# Designing a minibinder against a YhgA-like transposase

The target is a YhgA-like transposase from Gammaproteobacteria, or possibly one domain of it.

Target sequence: MSHDQNFKNLILDYPRAALEFFAREEIESIPPTARITPVRQEQLQDRLGEHFRELDTPLLVESPEGEKEAVLFILEEETTTWHFSIHRLARYCLDLAELLETERVVPVVIFLKPGQYPRSLYLGTTRNTYLGFRFVTADLGT

Starting binder sequence: SAERDRERRQLESELDFLRHLKPLVQDYGRDSGRDGSPAFEKLIRAIENLIRRAERELAELDREQ

Predicted complex (target, then binder):
């Protein structure tokens, strides 16, 4: 029994509602002319290997002008941080960006339970940051 | 049959998830100021539609026993 699969099914059945509600910081309204398609699992498995979770399904939002944005929904229902890894999420986003040939990648994490989770990852030193990573959150478990 | 039992468990899992998710989305929408938006209403309606569909399918399985 996996809530990840049931959440994936909700996203695939109602992608516009999910995007406009959960990814609101980036997308307030998707015009009816935009095309929303799931990134096929075969492409993800072949390119990403073990870093890809079978139940994750990024959505590709394409404007009629050809602009692309990939939105990745992650459901986190565990009470411990061993399931959530910001490093793995960042690797996933970089792999998606390379696969889809766009830097417009939006990770969205839905937390079903309360907890303290890292909200950002910065690689660097006290002098300089060489990579910064953040993600959109929906803290449903308050 | 094993196939029917598996289908029943899948529907029950889906119902359990959607019924758990709905109040969480409602509370989040209220707490984040999103509960009046069209996106909120569409998502709640989507969850409700999926609940009703799963309930109907589960009832069909129970009648066929």
């Amino acid at each position: 029994m996996s809530h990840d699969q049931n959440f994936k099914n909700l996203i695939l059945d109602y992608p516009r509602a999910a995007l406009e509600f959960f990814a609101r910081e980036e997308i307030e309204s998707i015009p009816p002319t935009a095309r929303i398609t799931p990134v096929r699992q075969e492409q993800l498995q072949d390119r990403l290997g073990e870093h890809f979770r079978e139940l994750d399904t990024p959505l590709l939002v394409e404007s009629p002008e050809g602009e692309k944005e990939a939105v990745l929904f992650i459901l986190e229902e565990e009470t411990t941080t061993w399931h959530f890894s910001i490093h793995r999420l960042a690797r996933y986003c970089l792999d998606l960006a390379e696969l889809l040939e766009t830097e417009r990648v939006v990770p969205v994490v839905i937390f079903l339970k309360p907890g303290q989770y890292p909200r950002s990852l910065y690689l660097g030193t006290t002098r300089n940051t060489y990579l910064g990573f953040r993600f959109v959150t929906a803290d449903l478990g308050t | 049959s094993a196939e029917r039992d598996r289908e029943r468990r899948q529907l029950e899992s889906e119902l359990d998830f959607l019924r758990h998710l709905k109040p969480l989305v409602q509370d989040y929408g209220r707490d984040s100021g999103r509960d009046g938006s069209p996106a909120f209403e569409k998502l709640i309606r989507a969850i409700e539609n999926l609940i009703r569909r799963a309930e109907r399918e589960l009832a069909e399985l129970d009648r066929e026993q």

All structures and binding outcomes here are computer predictions rather than measurements.

Trial 1. Problem: Should we keep F17L/V25A, cut it, or be indifferent? Solution: Cut it; predicted binding is far worse. In the starting binder, F17 rests against target H3, N6, F7 and L75, and V25 against target F21. Both mutations shrink a hydrophobic side chain, and the model can no longer place the binder reliably. Lost packing is a plausible cause, though either mutation could be responsible.

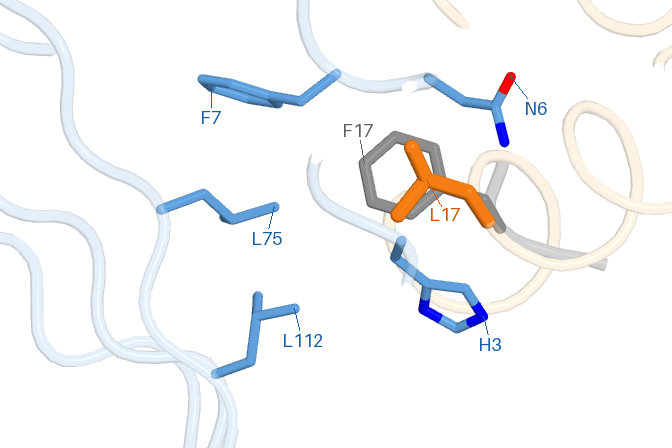
F17L beside target H3, N6, F7, L75 and L112, with the old side chain gray, the new one orange and target residues blue. Each close-up shows one of several predicted models, with close polar atoms joined by dashes; a bond that most other predictions lack is treated as absent in the text.

Trial 2. Problem: What's the likely effect of E14P/K42Q? Solution: Likely no real change in predicted binding, so the starting design stays. Binder position 14 only grazes target N6, as either glutamate or proline. K42Q trades a salt bridge with target E20 for packing against target Y14 and A17. That bridge seems dispensable, at least when other contacts take its place.

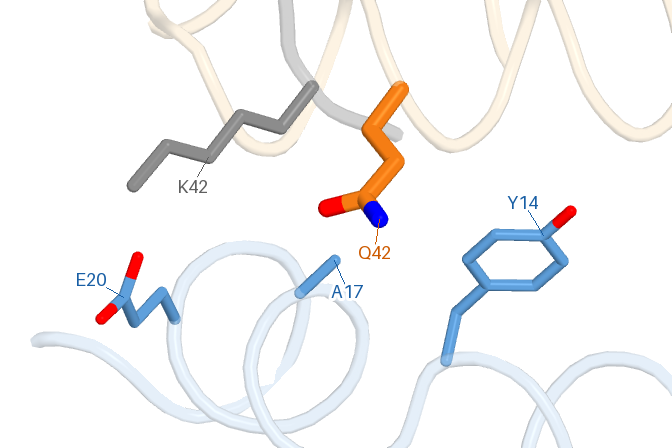
K42Q beside target Y14, A17 and E20.

Trial 3. Problem: How does A39G/L43F alter the way the binder recognizes the target? Solution: Predicted recognition improves, making this the best design so far. Binder L43 touches target A17, F21 and F22, and the larger F43 also reaches target L10 and A18. G39 gives up most of alanine's contact with target E20 and F21. The ring probably fills this hydrophobic patch more fully, although its effect cannot be separated from the glycine's.

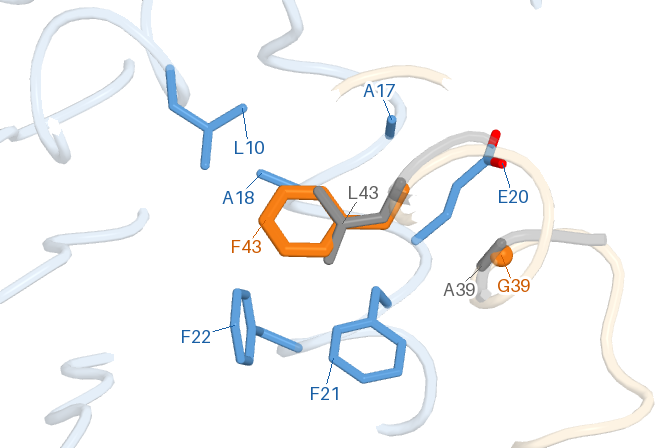
A39G/L43F among target L10, A17, A18, E20, F21 and F22.

Trial 4. Problem: Gain, loss or no change from Q10D/E14A? Solution: A predicted gain, and both mutations carry forward. Binder position 10 lies against target M1 before and after, while position 14 still only brushes target N6. In effect, a negative charge moves one turn along the binder's first helix, but the contacts do not explain the benefit.

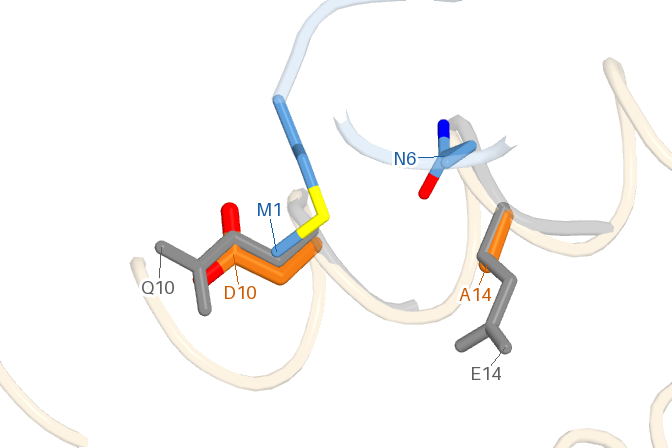
Q10D/E14A near target M1 and N6.

Trial 5. Problem: Would L21F/G29V/R34A make the binder better? Solution: Probably not; it looks far worse in the model, which finds no convincing bound arrangement. Binder L21 and G29, both in light contact with the target, become bulkier. R34A removes a loop arginine that lies against target F21 and hydrogen-bonds to its backbone. Crowding, loss of that anchor, or both could be responsible.

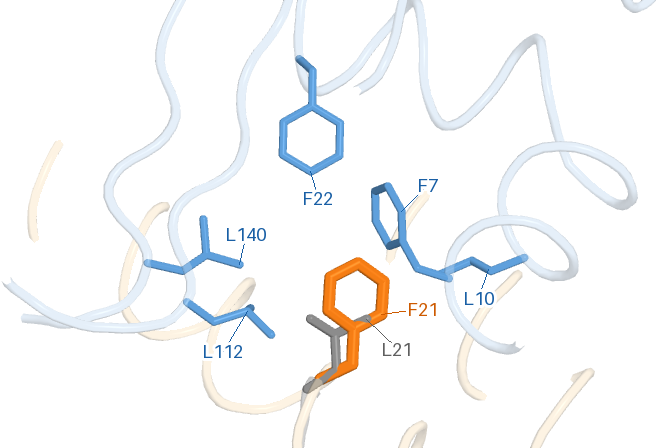
L21F laid onto the earlier design's pose, with target F7, L10, F22, L112 and L140.

Trial 6. Problem: At a best estimate, does F17Y/F40L strengthen, weaken or preserve binding? Solution: It weakens predicted binding greatly. Binder Y17 still meets target H3, N6 and F7, and L40 still meets target F21, though binder S13 loses its hydrogen bond to target N6. With so little change in contacts, the cost may lie in burying tyrosine's hydroxyl or in losing the ring at position 40.

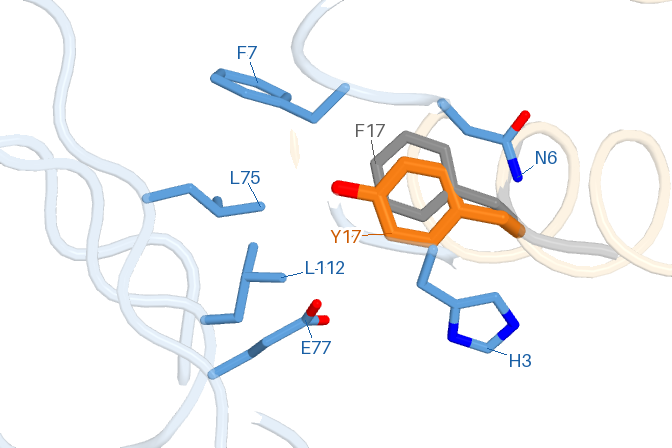
F17Y among target H3, N6, F7, L75, E77 and L112.

Trial 7. Problem: What's the call on A14D/G39Q: keep, cut or indifferent? Solution: Cut; computed binding worsens sharply. Binder D14 gains a hydrogen bond to target N6, and Q39 settles against target E20. However, binder D10 loses target M1, and S13 loses hydrogen bonds to target M1 and N6. The new contacts may come at the expense of the existing fit around the target's N-terminus.

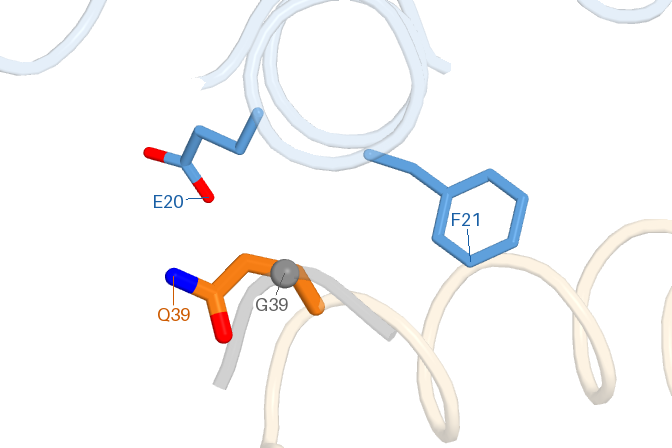
G39Q beside target E20 and F21.

Trial 8. Problem: What is D10E/K42I likely to do? Solution: It brings a large loss in predicted binding. The longer E10 no longer holds target M1, and I42 exchanges the salt bridge with target E20 for contact with target A17. Trial 2 loses the same bridge without apparent harm, so suspicion falls on position 10 or on isoleucine itself, whose branched side chain suits a helix less well.

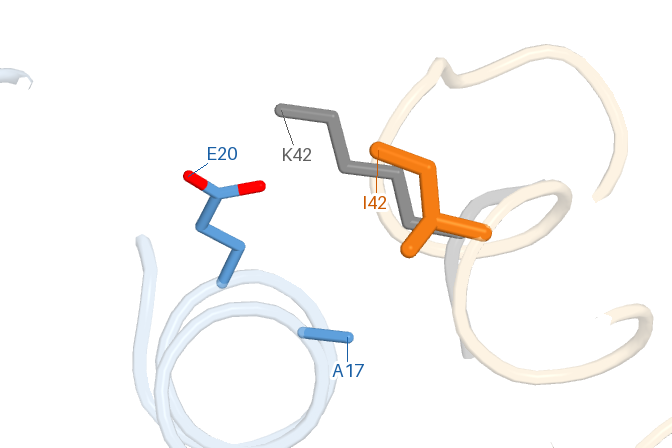
K42I beside target A17 and E20.

Trial 9. Problem: What does R34L/F43M do to recognition of the target? Solution: Modelled recognition worsens, and the binder sits differently. L34 lacks arginine's hydrogen bond to the backbone of target F21 and only skims target L112, K113 and P114. M43 lies against target L140, away from the patch that F43 fills. Replacing both residues probably removes support for the original orientation.

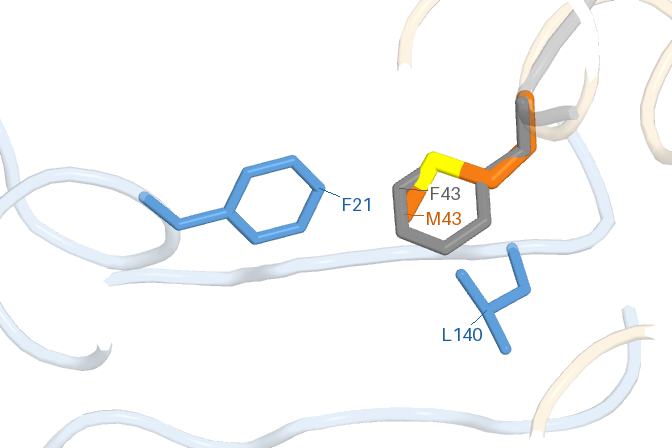
F43M with target F21 and L140, the old binder laid onto the new pose.

Trial 10. Problem: Does D10P/A46E bring a gain, a loss or no change? Solution: A predicted loss, again with the binder repositioned. Binder D10 touches target M1 and A46 touches target Y14, but neither replacement finds a lasting partner. Proline may disturb the first helix, and a charged glutamate may fit poorly where a small alanine meets an aromatic ring.

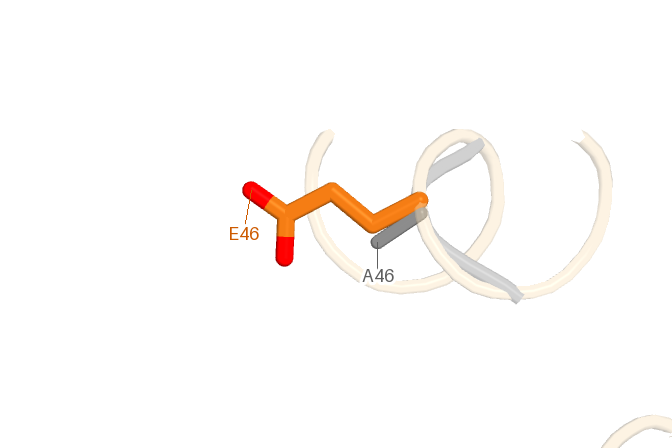
A46E, with the old binder laid onto the new pose and no target residue close enough to draw.

Trial 11. Problem: Would G39A/F43L improve the binder? Solution: Probably not; predicted binding is worse. This reverses trial 3. Binder A39 regains its packing with target E20 and F21, while L43 keeps target L10, F21 and F22 but loses A17 and A18. The result again favors G39 and F43 as a pair, plausibly because the ring covers more hydrophobic surface.

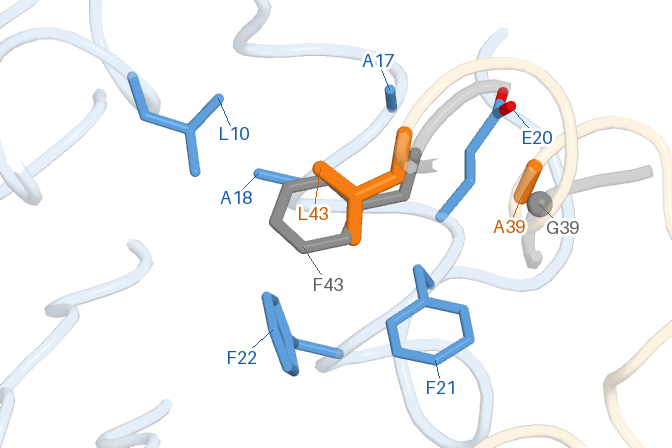
G39A/F43L among target L10, A17, A18, E20, F21 and F22.

Trial 12. Problem: Is S13D/D31R/L50H expected to strengthen, weaken or preserve binding? Solution: It strengthens binding, by this prediction, and becomes the best design so far. H50 keeps leucine's contacts with target L10 and Y14, reaches target N9 and hydrogen-bonds to target D13. Where binder D31 has no stable partner, R31 hydrogen-bonds to the backbone of target D139 and lies against target T142. Together these additions may outweigh the hydrogen bonds to target M1 and N6 that S13D gives up.

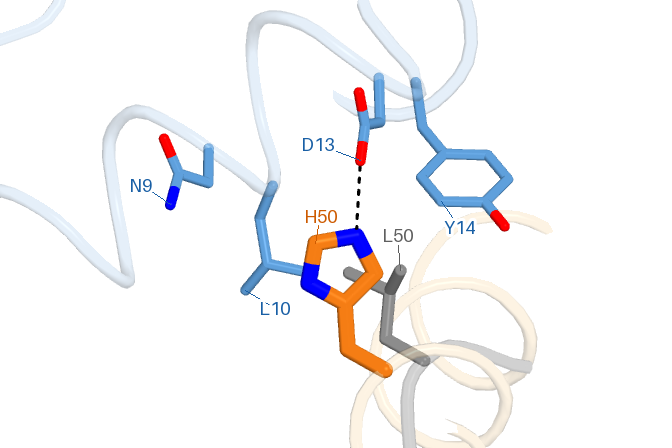
L50H among target N9, L10, D13 and Y14.

Trial 13. Problem: Keep, cut or indifferent on D27E/G33E? Solution: Indifferent; predicted binding is about flat, and neither mutation carries forward. D27E loses a faint contact with target T142, while binder position 33 still only grazes target R24. Neither glutamate forms a salt bridge, and both seem too peripheral to matter much.

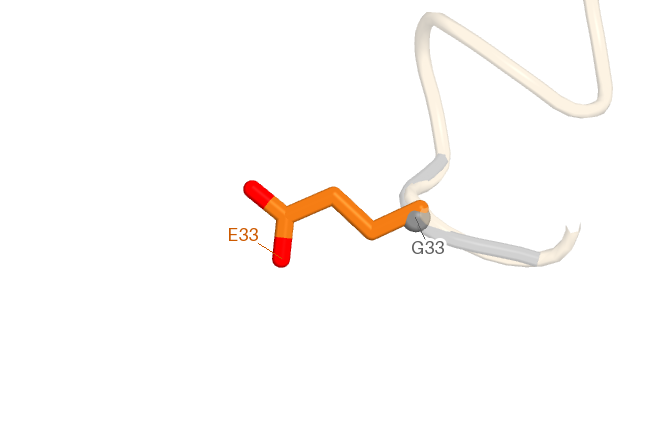
G33E, with no target residue close enough to draw.

Trial 14. Problem: What effect should we expect from Y28R/R34F? Solution: A large loss in computed binding. R28 retains tyrosine's neighbors, target F21, A138 and L140, but puts a charge among these nonpolar side chains. F34 touches target R24, yet lacks arginine's hydrogen bond to the backbone of target F21 and its salt bridge with target E25. Either chemical mismatch could account for the drop.

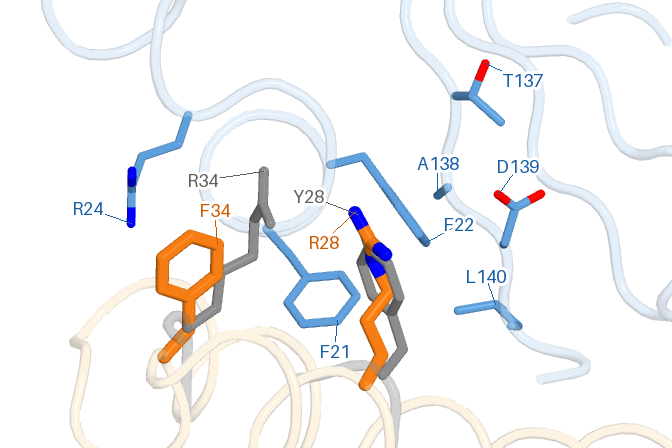
Y28R/R34F near target F21, R24, A138 and L140.

Trial 15. Problem: How does F17M/L21I change target recognition? Solution: Predicted recognition becomes far worse. M17 keeps target H3, N6 and F7 but loses L75, and binder D10 no longer packs against target M1. I21 touches target F7, as leucine does. A flexible methionine may be a poor substitute for a flat ring, though isoleucine's different branching could also contribute.

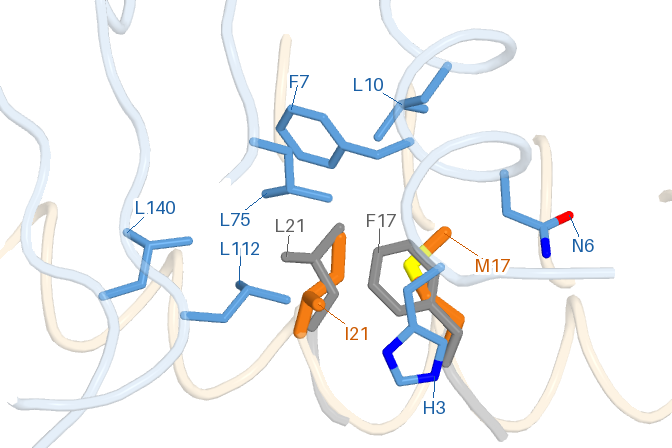
F17M/L21I among target H3, N6, F7, L10 and L75.

Trial 16. Problem: Would F17Y/A46Q give a better binder? Solution: Probably not; the prediction is far worse. Y17 loses target F7 and L75 and meets L112 instead, while Q46 preserves alanine's contact with target Y14. Binder D10, L24 and F43 also lose some packing. Both trials containing F17Y fare badly, suggesting that the site dislikes a hydroxyl, although neither tests it alone.

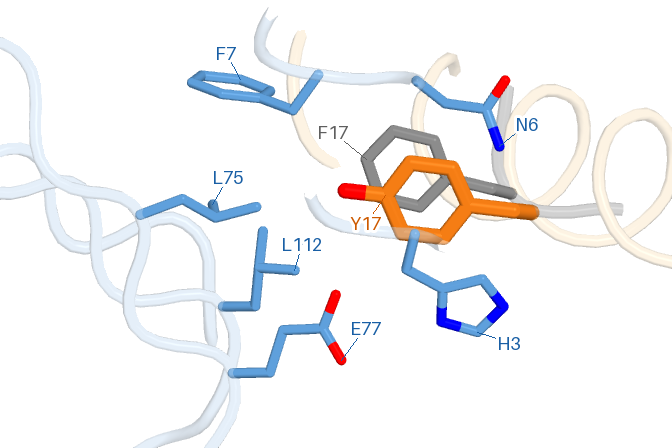
F17Y beside target H3, N6, F7, L75, E77 and L112.

Trial 17. Problem: Is L21F/F43L/H50R a gain, a loss or no change? Solution: A predicted loss. The binder's new F21 extends beyond target F7 to L10, F22, L112 and L140, and R50 forms a salt bridge with target D13. But R50 loses target L10 and Y14, and L43 loses target I11, A17 and A18. The additions apparently cannot make up for thinner packing along the binder's second helix.

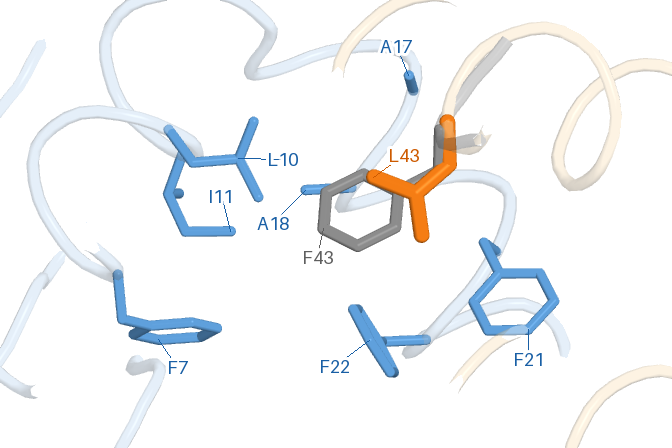
F43L among target I11, A17, A18, F21 and F22.

Trial 18. Problem: What's the best estimate for R31K/F43Y: stronger, weaker or preserved binding? Solution: Far weaker, by this prediction. K31 keeps the positive charge but loses the hydrogen bond to the backbone of target D139, and only brushes target T142. Y43 keeps target A17, A18, F21 and F22 but loses I11. Lysine may lack the necessary geometry, and tyrosine's hydroxyl may be costly in a nonpolar patch.

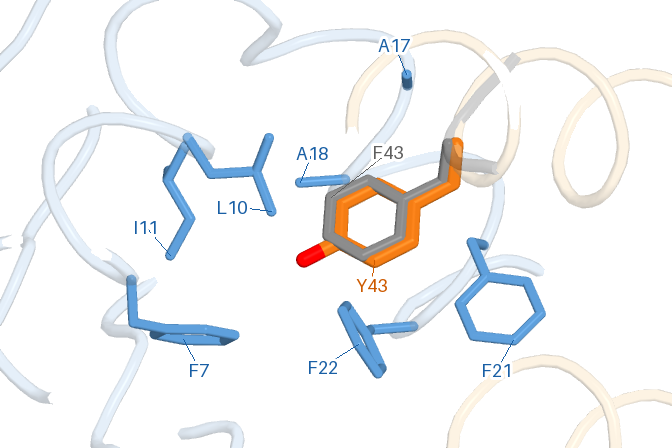
F43Y among target I11, A17, A18, F21 and F22.

Trial 19. Problem: Is S32T/S37T/F40Y one to keep, cut or shrug at? Solution: Shrug; computed binding is about level, so the best design so far stands. Both threonines lose the serines' marginal contact with target R24, and Y40 rests on target F21 as phenylalanine does. This position seems able to accommodate a hydroxyl on its ring.

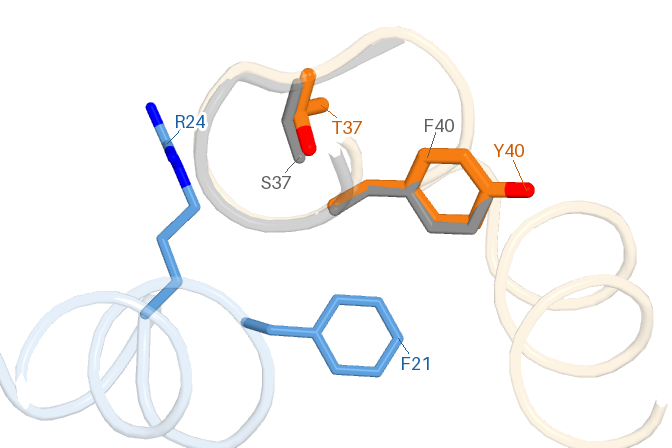
S37T/F40Y near target F21 and R24.

The best design overall comes from trial 12. It carries Q10D/S13D/E14A/D31R/A39G/L43F/L50H and is predicted to bind far better than the start.

Final binder sequence: SAERDRERRDLEDALDFLRHLKPLVQDYGRRSGRDGSPGFEKFIRAIENHIRRAERELAELDREQ

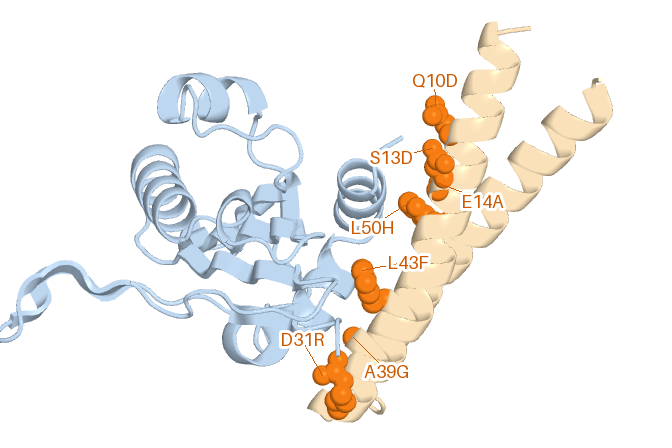
The final complex, with the target pale blue, the binder pale orange and side chains that differ from the start as orange spheres.

So what does this target want? Because the mutations come in groups, each preference is an inference. The predictions favor a hydrophobic core built on two binder phenylalanines: F17 against target H3, N6, F7 and L75, and F43 against target I11, A17, A18, F21 and F22. F43 does well paired with G39. Binder V25, Y28 and an aromatic residue at position 40 gather around target F21, while a small A46 meets target Y14.

Around that core, the predictions favor side chains that both pack and hydrogen-bond: binder H50 at target D13, and binder D10, R31 and R34 at the backbones of target M1, D139 and F21, respectively. Binder positions 27, 32, 33 and 37 appear more forgiving.

The predictions argue against replacing binder F17 or F43 with leucine, methionine or tyrosine, putting a positive charge at position 28, or giving up R31 or R34. They also disfavor adding contacts at the expense of the existing packing.